The target is a TIGR04076 family protein from the Terrabacteria group.

Target sequence: MSNAGEGGAKPAGGGKPLGAPRGKRPRIRVSCVDQLGACRCHHGHKPGDVFDFDRDRGKMCAMACHVGFPYIDILRYGGTVPGNEPGTAKFCCPEVDTLNVWLAEIVDE

Starting binder: GIQEQLATLIENIKEDAPDMLDMIQFAKNQIKDATKKYKEMVKEDGANGGITDETKRHKRYVQKLIITLAGMKVRLPLILIKLPIVIAIHN

Co-folded model of the target and the binder:
């Protein structure tokens, strides 16, 4: 079961956003959890890199973002990916010389 | 209920297109940076006796980024038509 959180703009006056009672698109954390192959990642990713997909897409390799997007969609639409714990999805880069393994997971708000 | 679930779906779809537009812009930026790096690597390799395997791999990386950008552009129209279809079916 995916968790939906309110991601609306925060007030300039320093107030914290209030949770919305209706569902909204969940936040997705994407982590590099493994790296396979003989070569270094050309973008510079390493196991331990962690990104907020909503805020940090510009910091992730474009190939990883593109390949991962359908899996992230599945999670955001409340689906599950076979072979993964609910709310999670593993995918890998299409680069055969350095294959980063990514874990996408829903983050509660 | 069904009405609430549909509203949630519509809201999620409305954000897919901005996400892909951001990814397209970032891919363009990454291609620019990677191409610049490739040219620097070629120049350095030439000064050191010839093109290295690492530079050849970096060229392929640039080419794959370009292919990725093309793929994003093909997918963008499909994302943009999801919302009108869902609204039309609902109404």
């Amino acid at each position: 079961m995916s968790n939906a959180g309110e991601g609306g703009a925060k007030p300039a006056g320093g107030g914290k956003p209030l949770g919305a009672p209706r569902g909204k698109r969940p936040r997705i954390r994407v982590s590099c959890v493994d790296q396979l192959g003989a070569c270094r990642c050309h973008h510079g990713h390493k196991p331990g890199d962690v990104f907020d997909f909503d805020r940090d897409r510009g910091k992730m390799c474009a190939m990883a973002c593109h390949v991962g997007f359908p899996y992230i969609d599945i999670l955001r639409y409340g689906g599950t990916v076979p072979g993964n714990e609910p709310g999670t999805a593993k995918f890998c880069c299409p680069e055969v010389d350095t294959l980063n393994v990514w874990l996408a997971e829903i983050v509660d708000e | 209920g069904i009405q609430e679930q549909l509203a949630t779906l519509i809201e999620n779809i409305k954000e897919d297109a901005p996400d892909m537009l951001d990814m397209i812009q970032f891919a363009k930026n990454q291609i620019k940076d990677a191409t610049k790096k490739y040219k620097e690597m070629v120049k350095e390799d030439g000064a050191n006796g010839g093109i290295t395997d690492e530079t050849k791999r970096h060229k392929r990386y640039v080419q794959k980024l370009i292919i990725t950008l093309a793929g994003m552009k093909v997918r963008l129209p499909l994302i943009l038509i999801k919302l009108p279809i869902v609204i039309a079916i609902h109404n």

Nothing here is measured in an experiment: the structures and binding effects are all computational predictions.

With T8→I/R57→M/L65→R, the binder's predicted hold on the target loosens sharply. Binder R57 originally rests against target C39 and D97, while binder T8 and L65 only graze the target. The mutant cannot be placed reliably. Losing a positive charge near an aspartate may contribute, but the mutations cannot be separated.

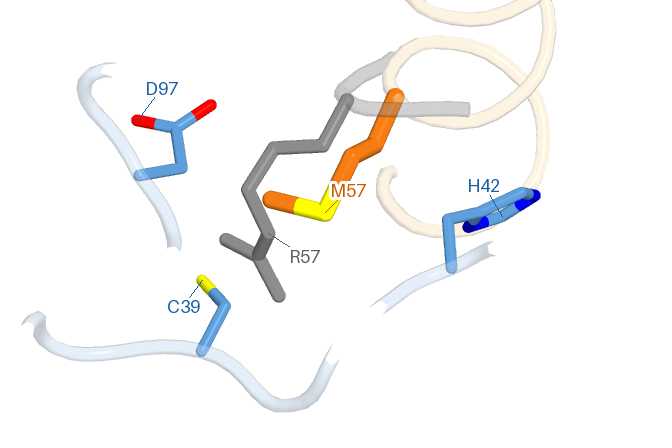
R57→M by target C39, H42 and D97, with the old side chain gray, the new one orange and target residues blue. The close-ups each come from a single predicted structure, whose polar contacts are dashed; a bond that most other predictions lack is treated as absent in the text.

The modelled grip of the A27→N/K82→Y mutant loosens. N27 sits more fully against target A62 than the alanine does, but Y82 gives up the lysine's faint contact with target D73 and Y77. Binder E54 also gains a salt bridge to target R40, so the contacts don't readily explain the decline.

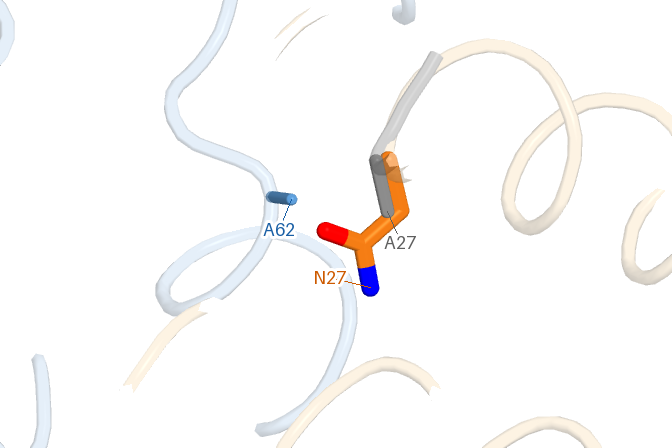
A27→N beside target A62.

Introducing N12→A/F26→Q increases predicted affinity. On the binder's first helix, A12 keeps contact with target Y77 but drops the asparagine's hydrogen bonds to the backbone of target R25 and R76. Q26 lies against target R57 and G58, as the phenylalanine does. Binder D16 trades its salt bridge to target R25 for contact with F69. The reason for the gain is unclear, but this becomes the parent sequence, on which the next mutations are made.

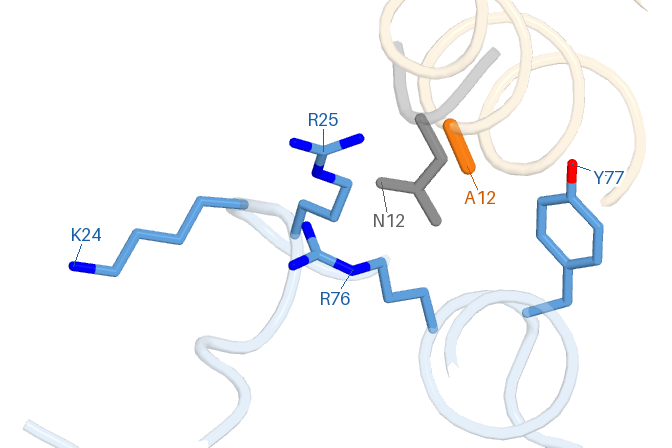
N12→A with target K24, R25, R76 and Y77.

With E15→H/M23→R/E54→Q, the computed hold weakens greatly. In the parent, E15 leans on target R25, E54 has no lasting contact, and M23 nestles among target R57, C65, H66 and F69. No dependable complex emerges. Putting arginine in that partly hydrophobic site, next to a target arginine, is a plausible cause.

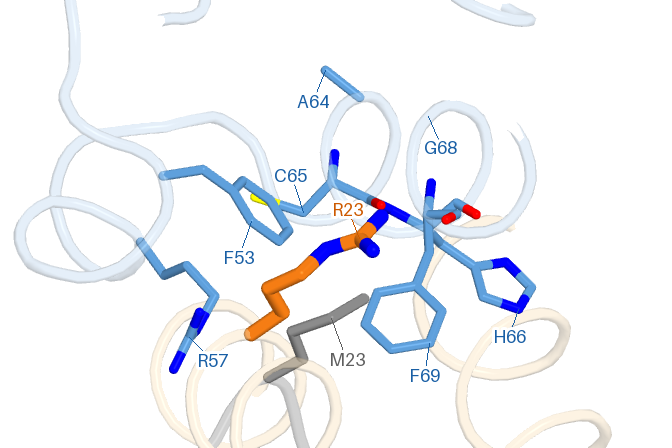
M23→R, laid onto the parent's pose, near target R57, C65, H66 and F69.

The grip of the D16→N/R57→K/G71→P mutant is predicted to be much looser, and its placement is uncertain. Parent D16 hydrogen-bonds to target Y77, binder R57 touches target C39, and G71 skims target H66. Proline lacks the backbone NH a helix needs and could distort the binder's second helix, though the other mutations may matter too.

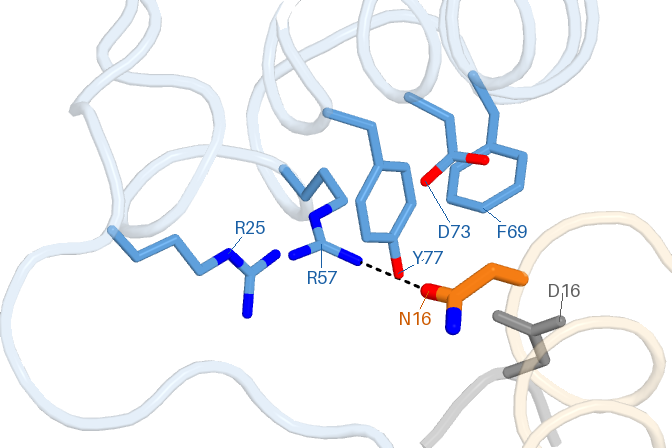
D16→N with target R25, F69, D73 and Y77.

Introducing E15→S/D22→N/Y61→I greatly decreases predicted affinity. S15 still touches target R25, but neutral N22 loses the salt bridge to target R57. I61 keeps target H42 while losing M63, which the tyrosine also reaches. Either loss could matter, and a few new contacts elsewhere apparently don't compensate.

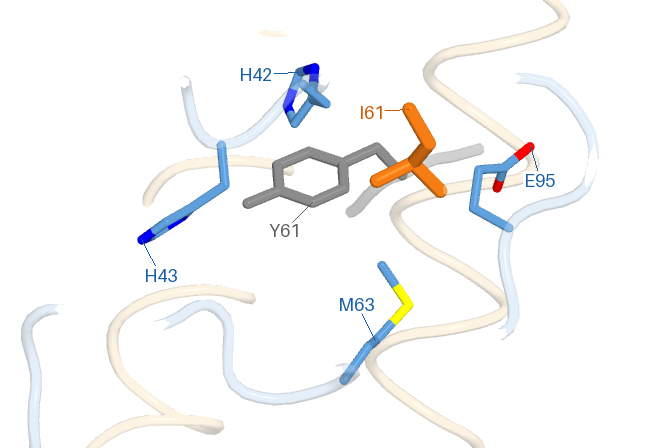
Y61→I with target H42, H43, M63 and E95.

With D16→L/R57→E, the modelled hold slackens considerably. Parent D16 sits close to target D73, so removing its charge looks attractive, but L16 merely rests against D73 and F69 and cannot hydrogen-bond to Y77. Binder E57 leaves target C39 and brings negative charge toward target D97, which may be unfavorable. Binder K82 also loses its links to target D73 and Y77.

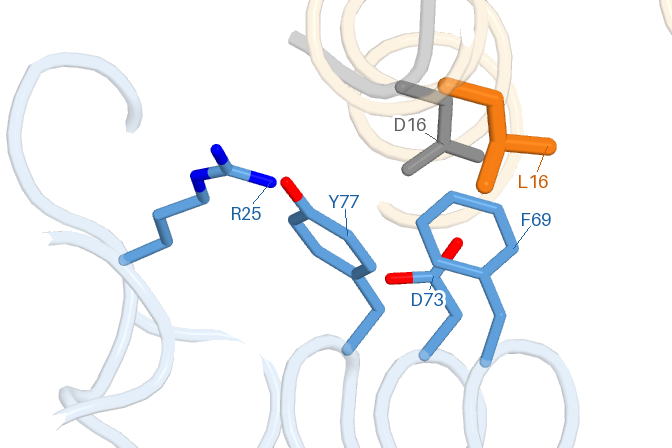
D16→L with target R25, F69, D73 and Y77.

The D19→Y/A27→F/T68→L mutant has a far weaker predicted grip, with no trustworthy binding arrangement. Parent D19 forms salt bridges with target R25 and R57, which tyrosine cannot replace. A27 lies beside target A62, and T68 against target M63 and H66. Every replacement is bulkier, so crowding is another possibility.

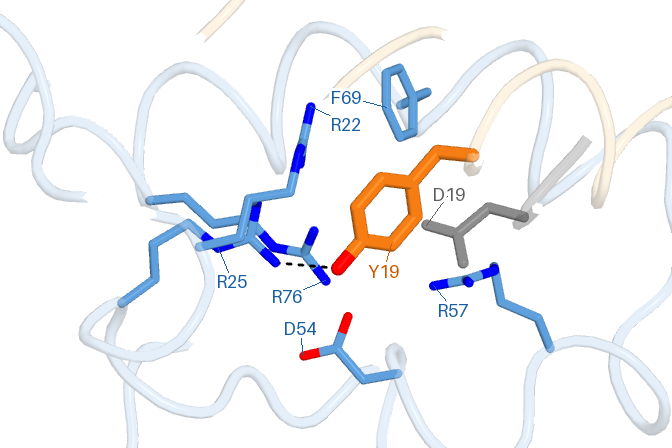
D19→Y among target R25, D54, R57, F69 and R76.

Introducing D16→L/M72→R lowers expected affinity steeply, and the mutant's position on the target is unresolved. Leucine again removes the group that bonds to target Y77, while arginine puts a charge where methionine meets target A62 and H66. Both D16→L mutants fare badly, although each carries another suspect mutation.

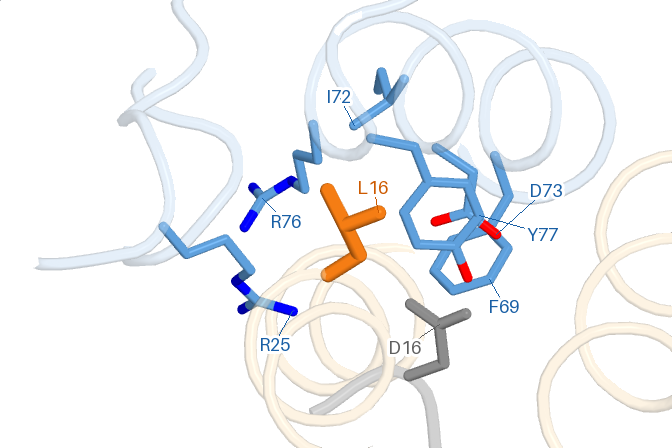
D16→L, laid onto the parent's pose, near target F69, D73 and Y77.

With Q26→H/G71→Q/R75→D, the predicted hold tightens. H26 stays against target R57 and G58. Q71 reaches target H66, which glycine only skims, and D75 hydrogen-bonds to that histidine, replacing the arginine's packing against H66 and P70. Better engagement of H66 is a reasonable explanation, though no mutation is tested alone. All three pass into the parent sequence.

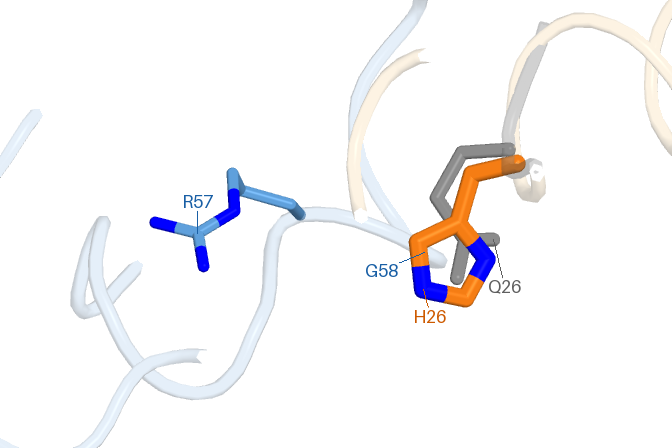
Q26→H by target R57 and G58, with the old binder laid onto the new pose.

The computed grip of the E15→M/Y61→F/M72→Q mutant loosens markedly. M15 retains target R25, and F61 keeps H42 and M63 while adding C61. Q72 keeps target H66 but loses A62. Binder L9 and I13 also come off target Y77, so the cost may lie partly in lost hydrophobic packing away from the mutations.

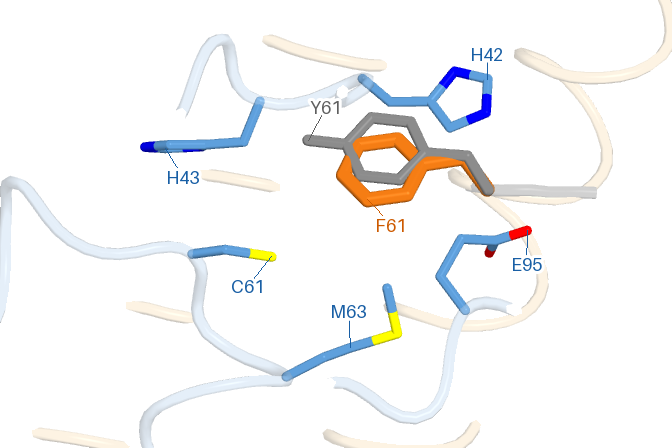
Y61→F with target H42, H43, C61, M63 and E95.

Introducing E11→M/M23→Q/A27→I strongly reduces predicted affinity. M11 moves from target K24 to R22 and Y77, I27 presses on target A62, and Q23 loses the methionine's contact with target H66. The binder shifts, taking L9 and I13 off target Y77 and breaking D19's salt bridge to target R76. Both polar replacements of M23 occur in poor mutants, suggesting that this site prefers a hydrophobic side chain.

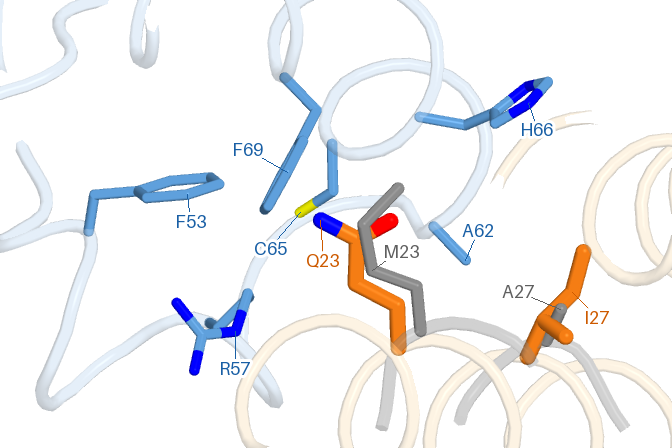
M23→Q and A27→I with target R57, A62, C65, H66 and F69.

With D19→S/Q30→G, the hold is predicted to loosen a great deal. Serine gives up salt bridges to target R25, R57 and R76. Glycine loses the glutamine's hydrogen bonds to target H43 and the A62 backbone. The binder moves, as might be expected when separate polar anchors on one helix disappear together.

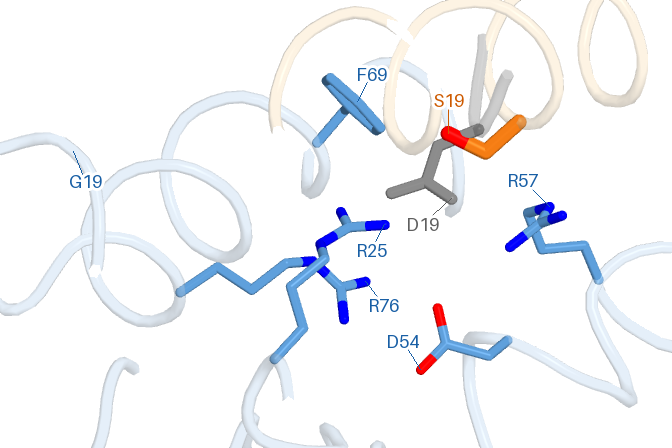
D19→S with target R25, D54, R57, F69 and R76.

The modelled grip of the D16→K/T68→V mutant is far looser. V68 preserves contact with target M63 and H66. K16 forms a salt bridge with target D73 but loses the hydrogen bond to Y77. The binder repositions, shedding the L9 and I13 contacts with target Y77 and D19's bridge to target R76. The new charge pair apparently doesn't repay those losses.

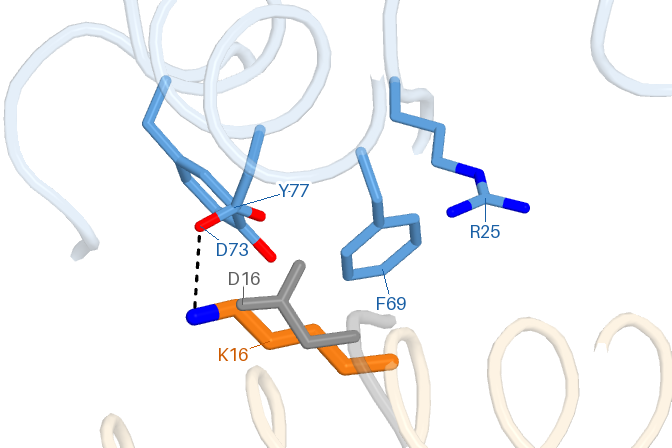
D16→K with target R25, F69, D73 and Y77.

Introducing A12→W/P18→N/D22→E raises predicted affinity. Where alanine touches only target Y77, tryptophan also lies against P21, K24, R25 and P26 and hydrogen-bonds to the G23 backbone. Binder Q5 and T8 pick up contacts with the same target loop. E22 preserves the salt bridge to target R57, and position 18 has no lasting contact either way. The broad indole ring is the likeliest contributor, though replacing proline may also steady the helix. This becomes the parent sequence.

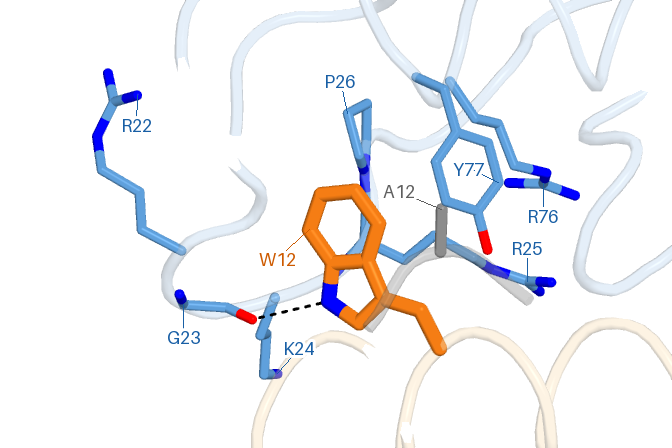
A12→W with target G23, K24, R25, P26 and Y77.

With D19→Q/H26→W/R57→K, the computed hold loosens. Q19 hydrogen-bonds to target R76 and the F53 backbone but forms no salt bridges. W26 rests on target R57, G58 and C65, without the histidine's backbone hydrogen bonds to R57 and M60. Binder K57 keeps target C39 but loses D97. The new contacts seem a poor exchange, and the parent stays.

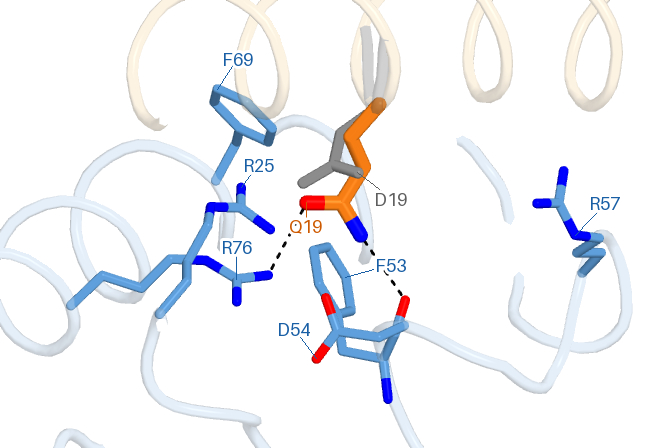
D19→Q with target R25, F53, R57, F69 and R76.

The best design overall carries N12→W/P18→N/D22→E/F26→H/G71→Q/R75→D. It is predicted to bind far better than the starting binder, with a confidently modelled interface.

Final binder: GIQEQLATLIEWIKEDANDMLEMIQHAKNQIKDATKKYKEMVKEDGANGGITDETKRHKRYVQKLIITLAQMKVDLPLILIKLPIVIAIHN

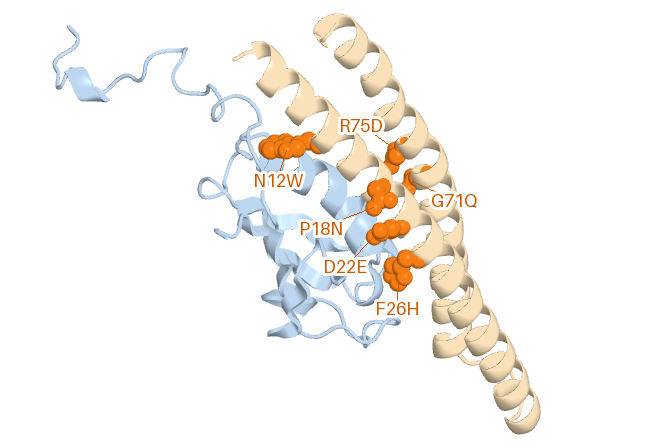
The final complex, with the target pale blue, the binder pale orange and side chains that differ from the start as orange spheres.

Because the mutations come in groups, preferences at individual positions are inferences. On the binder's first helix, the predictions favor a large aromatic at 12, between the target's P21–P26 loop and Y77, with L9 packing alongside. They favor acidic residues at 19 and 22 facing the target's arginines, and aspartate at 16 bonding to target Y77 despite nearby D73. Position 23 suits hydrophobic methionine against target C65, H66 and F69, while H26 and Q30 supply hydrogen bonds to the target backbone.

On the second helix, the predictions favor keeping binder R57, R60 and K64 opposite target D97 and E95, and Y61, T68 and M72 packed across target H42, A62, M63 and H66. Polar Q71 and D75 suit the surroundings of target H66. They argue against removing the charge at 19, replacing D16, putting polar or charged residues at 23 or 72, adding proline within a helix, and gaining a local contact at the price of pulling the first helix off target Y77.